# Substitutions in an antibody Fv against an MbtH domain protein

A tryptophan in a loop of this bacterial MbtH domain protein meets both chains of the starting antibody Fv. All structures and outcomes here come from computation, and none from experiment.

Target: MNNPFDNESGEFVVLINDEGQHSLWPTFRETPKGWRIAFGEGGRSRAECLGYIEQAWTDIRPLSLRA

Starting Fv: VH: QVQLVQSGAEVKKPGSSVKVSCKASGGTFSDLDISWVRQAPGQGLEWMGGIILDLDVTNYAQKFQGRVTITADESTSTAYMELSSLRSEDTAVYYCARLPGIDIDDPIDVWGQGTTVTVSS VL: QSVLTQPPSVSEAPRQRVTISCSGSSSNIGRYYFNWYQQLPGKAPKLLIYYNNKRASGVSDRFSGSKSGTSASLAISGLQSEDEADYYCAAQDLITFRWVFGGGTQLTVL

Predicted starting complex, target first:
Amino acid sequence: MNNPFDNESGEFVVLINDEGQHSLWPTFRETPKGWRIAFGEGGRSRAECLGYIEQAWTDIRPLSLRA
Amino acid sequence: QVQLVQSGAEVKKPGSSVKVSCKASGGTFSDLDISWVRQAPGQGLEWMGGIILDLDVTNYAQKFQGRVTITADESTSTAYMELSSLRSEDTAVYYCARLPGIDIDDPIDVWGQGTTVTVSS
Amino acid sequence: QSVLTQPPSVSEAPRQRVTISCSGSSSNIGRYYFNWYQQLPGKAPKLLIYYNNKRASGVSDRFSGSKSGTSASLAISGLQSEDEADYYCAAQDLITFRWVFGGGTQLTVL
């Protein structure tokens, strides 16, 4: 498997940054600085993580621009 | 300080393949994510794909999936990009680069000098 | 995922301010974060802005980046003749981690 970010059988978490952006992140890679786990601690399926993002990130505008 | 040095210019016929090398020095090779970006004459930059070196994981642009292969040799600190089934529109300068990712503390930007590939009949 | 759109060219007088836009053609563009690159003739690209709005080391504070909904902007104030170059936005998709570059903008300082 050459594209782990597309791997439907892989384990992922959902990360979030201070701007409210969400990222799908494979569990085999360290969480990058500036991001924290928002969902899927310990690993979840790609579909579960994408479902969380779809529900949680309903306004894609950066938080710094919503005022 | 990381430097990326690429192999020399190539002239190729349509239907053949080209393999461009990218040697890293002045840093820790396995800590790099290496991308390949090309630029046709008078045109813009086009990302082809990349490799996460410490995991040996590749990610390709959809346009190039099936034609491009990116590999690395840790023992020589060298990454490679091979593009097959060359056409005249593949004539371009090919860059290897380290692009800053989503880590807020990792602003490292390094580009190789570019490798001109000319595809002519 | 759609191509990032930049104006093909912009021009402005010395000492003035110019803004270069970079907009997505898809509702998912907000899932990106942006870098901006300067490319002088015959040279490799050079990073100006990373992580949407952070200046790279050694880059003048005349350069600033911002992101708004489905678009990003590079602003250059106090224009100088050495700012004549091509400018590219680049975005990384936060789901697939694939990169896309905008078509580039040629800046002329008149």

H: and L: mark the binder's heavy and light chains, each numbered sequentially. Unprefixed residues belong to the target. The baseline is the best design so far.

## Trial 1

L:R31->K shortens a CDR-L1 side chain that rests against W57. Introduced into this binder, it is a neutral change for predicted binding. The lysine finds no lasting contact, suggesting that the W57 contact contributes little. The baseline stays.

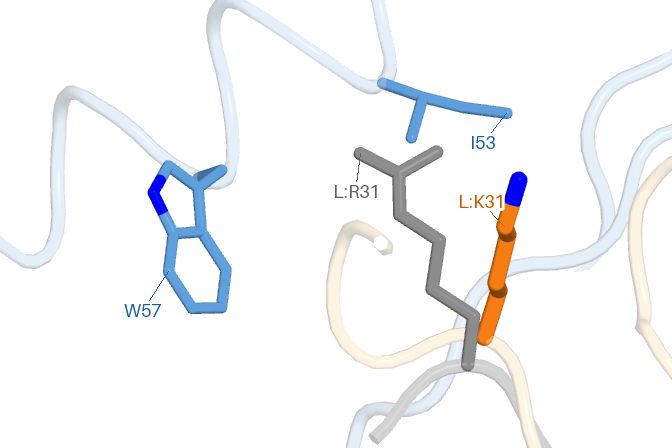
L:R31->K near I53 and W57, with the old side chain gray, the new one orange and target residues blue. In every panel, a dashed line is a polar contact in that particular model; some don't hold up in repeat predictions, and the text doesn't count them.

## Trial 2

H:L55->Y replaces a CDR-H2 leucine lying against F28 and R29, and L:Y33->I replaces a tyrosine that grazes Q21. The variant is predicted to bind much more strongly than the baseline.

H:Y55 keeps both contacts and hydrogen-bonds to the F28 backbone, while L:I33 packs against W35. Either the added polar bond or the nonpolar packing could explain the gain. Both substitutions carry forward.

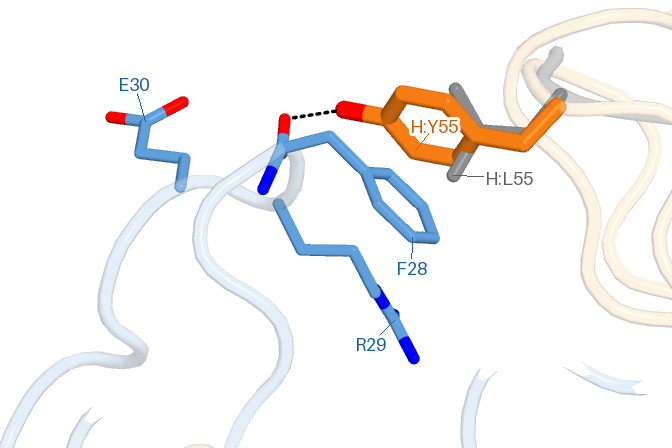
H:L55->Y with F28, R29 and E30.

## Trial 3

L:I95->W enlarges a CDR-L3 residue touching L24. Judged against the baseline, the variant's modelled hold is neither firmer nor looser. The tryptophan reaches L24, L50 and I53 and hydrogen-bonds to the H22 backbone. This patch apparently accepts bulk without rewarding it, and L:I95 stays.

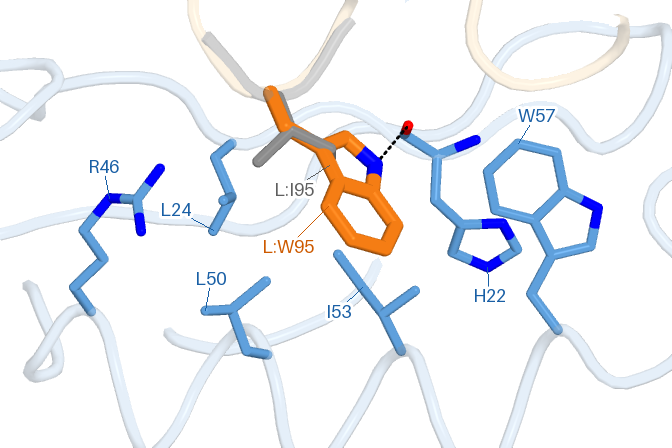
L:I95->W with H22, L24, R46, L50, I53 and W57.

## Trial 4

H:Y55->R, H:D105->N and L:I33->V alter residues contacting F28 and R29, K33, and W35, respectively. Together they are a large setback for predicted binding. No reliable pose emerges, so the cause is uncertain, though arginine beside R29 could bring charge repulsion. None is kept.

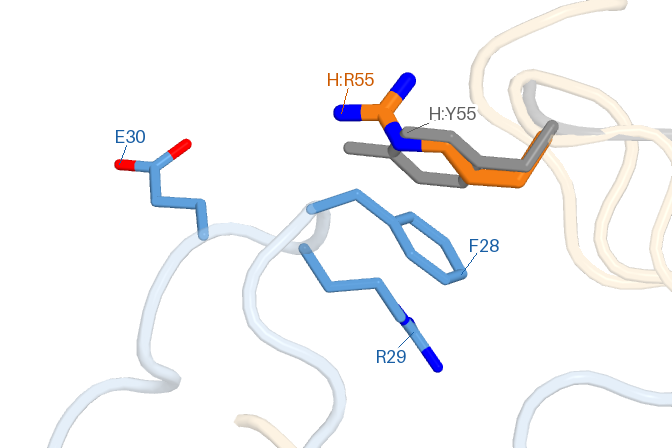
H:Y55->R laid onto the earlier pose, with F28, R29 and E30.

## Trial 5

L:G30->M adds a side chain where only the backbone bonds to Q21. In the model, this variant binds more strongly than the baseline.

Methionine keeps that hydrogen bond and packs against Q21. Nearby, L:R31 regains W57, and L:Y51 and L:N52 gain hydrogen bonds to W35 and E19. The added packing may help seat both light-chain loops. This becomes the baseline.

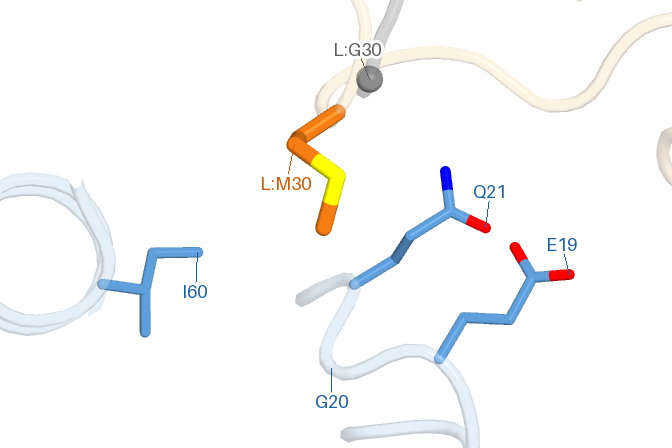
L:G30->M with E19, G20, Q21 and I60.

## Trial 6

H:I104->Q changes a residue lying along K33 and G34, L:N52->F removes a hydrogen-bond partner of E19 and Q21, and L:F97->W enlarges a ring against F5 and W25. The computed hold is much looser than the baseline's.

L:W97 adds R29, but H:Q104 loses the backbone bond to K33 and L:F52 only brushes Q21. The lost polar contacts plausibly outweigh the extra packing. The baseline stands.

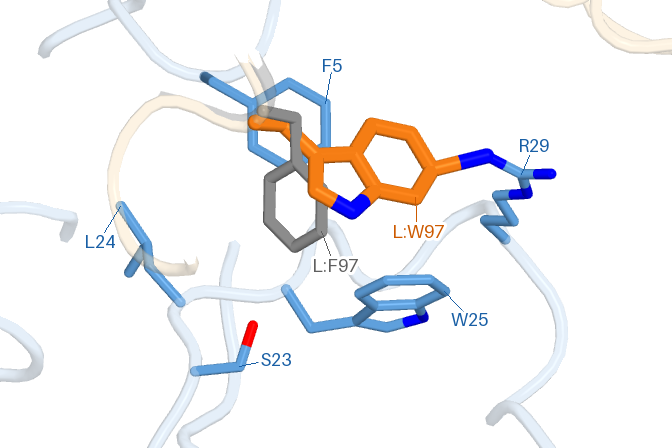
L:F97->W with F5, S23, L24, W25 and R29.

## Trial 7

L:L94->I alters a residue that packs against Q21, S23 and W35 and bonds through its backbone to S23 and L24. Introduced alone, it is a large predicted setback.

Isoleucine retains these contacts, but the L:N52 bond to Q21 and the L:K67 salt bridge to E19 disappear. Branching closer to the backbone may shift how the light chain sits. Leucine stays.

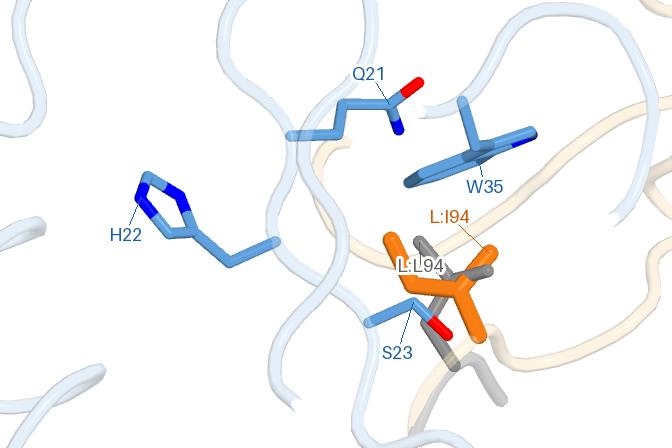
L:L94->I with Q21, H22, S23 and W35.

## Trial 8

L:T96->V swaps a hydroxyl for a methyl on a residue that skims F5. The variant is expected to bind much less strongly than the baseline. Valine only grazes N3, F5, D6 and R46, while L:M30 loses its Q21 packing and L:Y51 its W35 bond. The hydroxyl may support the loop's shape, though the contacts do not show this. Threonine stays.

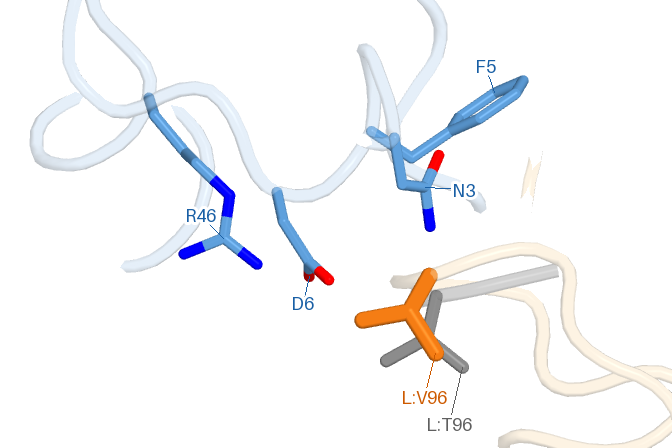
L:T96->V with N3, F5, D6 and R46.

## Trial 9

H:Y55->T shrinks the residue against F28 and R29, H:D103->P replaces one contacting P32 and K33, and L:L94->I returns beside Q21, S23 and W35. The modelled hold is far looser than the baseline's.

The pose shifts: H:T55 moves to W25 and P32, H:P103 loses K33, and L:I94 loses its backbone bond with L24. The isoleucine, costly alone, may account for part of this. All are dropped.

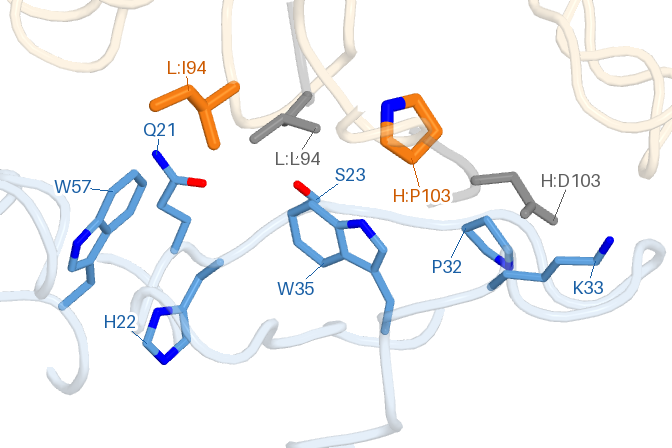
L:L94->I and H:D103->P with Q21, H22, S23, P32, K33, W35 and W57.

## Trial 10

L:N28->T and L:T96->F change residues lightly touching W57 and F5, while L:N52->R replaces the partner of E19 and Q21. The combination is a major setback for computed binding.

In a shifted pose, L:F96 packs against L24 and L50, L:T28 has no stable contact, and L:R52 merely brushes P62. The larger side chains may not fit the original arrangement. The baseline is unchanged.

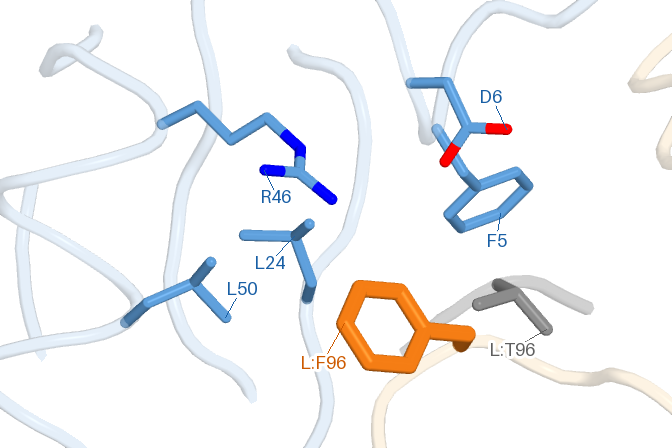
L:T96->F with F5, D6, L24, R46 and L50.

## Trial 11

L:R31->K revisits the W57 contact, and L:F97->Y adds a hydroxyl to the ring against F5 and W25. The variant seems, in the model, to bind about as strongly as the baseline. Packing persists at both positions, and L:Y97 hydrogen-bonds to S23 and the L24 backbone. Those bonds may only repay the cost of stripping water from the hydroxyl. Neither is kept.

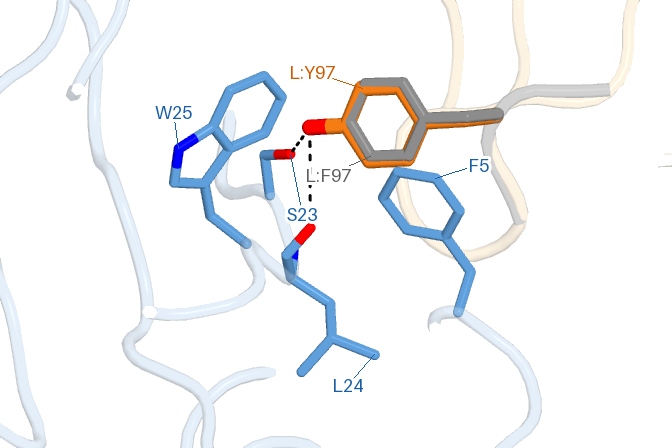
L:F97->Y with F5, S23, L24 and W25.

## Trial 12

H:I102->L alters a CDR-H3 residue set against W25, P32 and W35, and L:Y51->N shortens one hydrogen-bonded to N17 and W35. Against the baseline, the predicted hold is much looser.

H:L102 keeps the same partners, but L:N51 trades both bonds for one to Q21, and H:D103 loses P32 and K33. Asparagine's shorter reach may matter, though neither substitution is tested alone. Both are dropped.

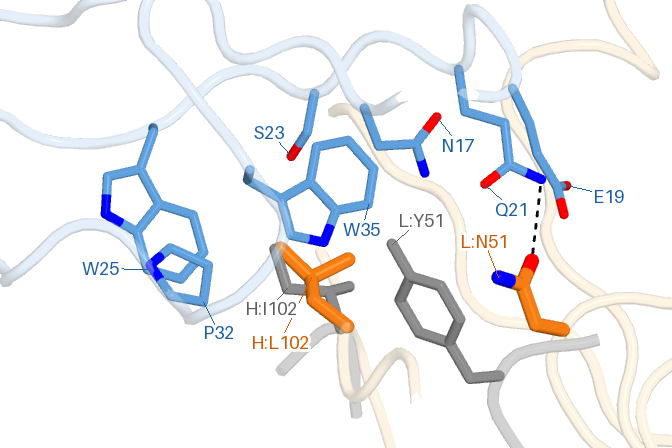
H:I102->L and L:Y51->N with N17, E19, Q21, S23, W25, P32 and W35.

## Trial 13

H:D33->S removes the acid paired with R29, H:I104->R changes the residue along K33 and G34, and L:R31->K again alters the W57 contact. The set is a severe setback for predicted binding, and no dependable pose is found. Losing the salt bridge and placing a positive charge beside K33 are both plausible causes. The baseline stays.

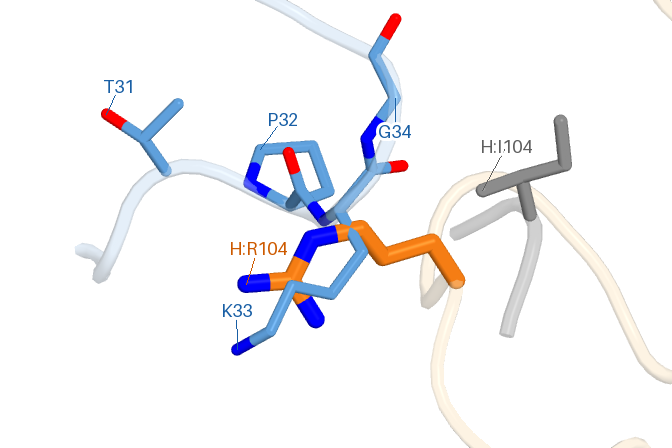
H:I104->R laid onto the earlier pose, with T31, P32, K33 and G34.

## Trial 14

H:Y55->W enlarges the ring against F28 and R29, and L:N52->Y replaces the amide bonded to E19 and Q21. The variant is computed to bind less strongly than the baseline.

H:W55 keeps both partners, while L:Y52 bonds to Q21 but only packs against E19. The missing E19 bond may contribute, as may L:I95 losing I53 and W57. Neither substitution carries forward.

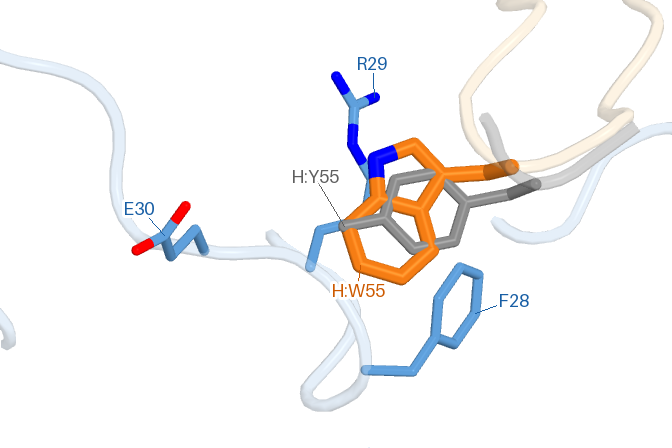
H:Y55->W with F28, R29 and E30.

## Trial 15

H:I102->M changes the residue against W25, P32 and W35, L:Q92->L changes one without stable target contact, and L:F97->Y returns beside F5 and W25. Judged against the baseline, the modelled hold is firmer.

H:M102 keeps the same contacts, L:L92 still makes none, and L:Y97 adds packing and a hydrogen bond to R29. Flexible methionine may fit the tryptophans better, or the R29 bond may help, but credit cannot be assigned. All three are kept.

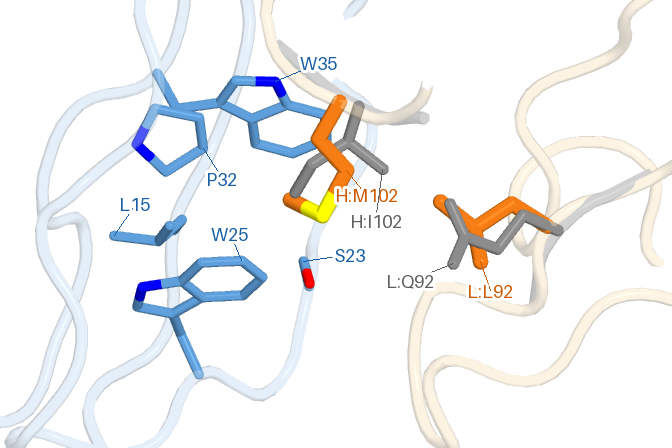
H:I102->M and L:Q92->L with L15, S23, W25, P32 and W35.

## The resulting design

The best design is that of trial 15, predicted to bind far more strongly than the start, with a confidently modelled interface. It carries H:L55->Y, H:I102->M, L:G30->M, L:Y33->I, L:Q92->L and L:F97->Y.

Final Fv: VH: QVQLVQSGAEVKKPGSSVKVSCKASGGTFSDLDISWVRQAPGQGLEWMGGIILDYDVTNYAQKFQGRVTITADESTSTAYMELSSLRSEDTAVYYCARLPGMDIDDPIDVWGQGTTVTVSS VL: QSVLTQPPSVSEAPRQRVTISCSGSSSNIMRYIFNWYQQLPGKAPKLLIYYNNKRASGVSDRFSGSKSGTSASLAISGLQSEDEADYYCAALDLITYRWVFGGGTQLTVL

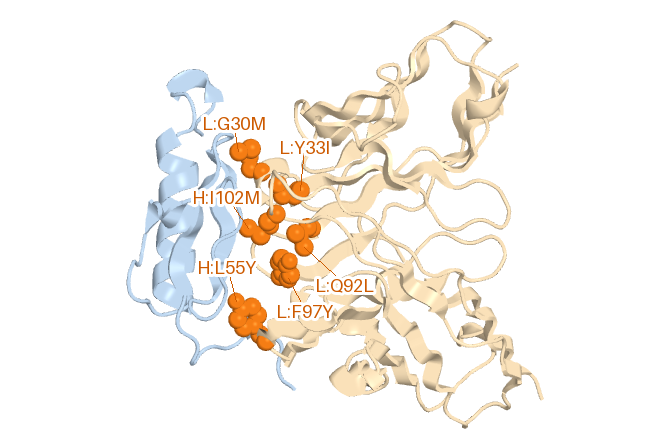
The final complex, with the target pale blue, the binder pale orange and side chains that differ from the start as orange spheres.

## What this target wants

The predictions favor nonpolar packing around W25, P32 and W35, with methionine or isoleucine at H:102, and leucine specifically at L:94, whose backbone bonds to S23 and L24. They favor aromatic rings at L:97, against F5 and W25, and at H:55, where tyrosine covers F28 and R29. Methionine at L:30 adds useful packing on Q21.

Around this core, the favored designs keep their polar partners: H:D33 with R29, L:R98 with D6, L:K67 with E19, L:Y51 with N17 and W35, L:N52 with E19 and Q21, and the H:I104 backbone with K33.

The predictions disfavor isoleucine at L:94 and valine at L:96, each tested alone. Evidence against replacing L:N52, or placing arginine near R29 or K33, comes only from combined substitutions. Extra bulk at L:95 brings more contacts but no predicted gain.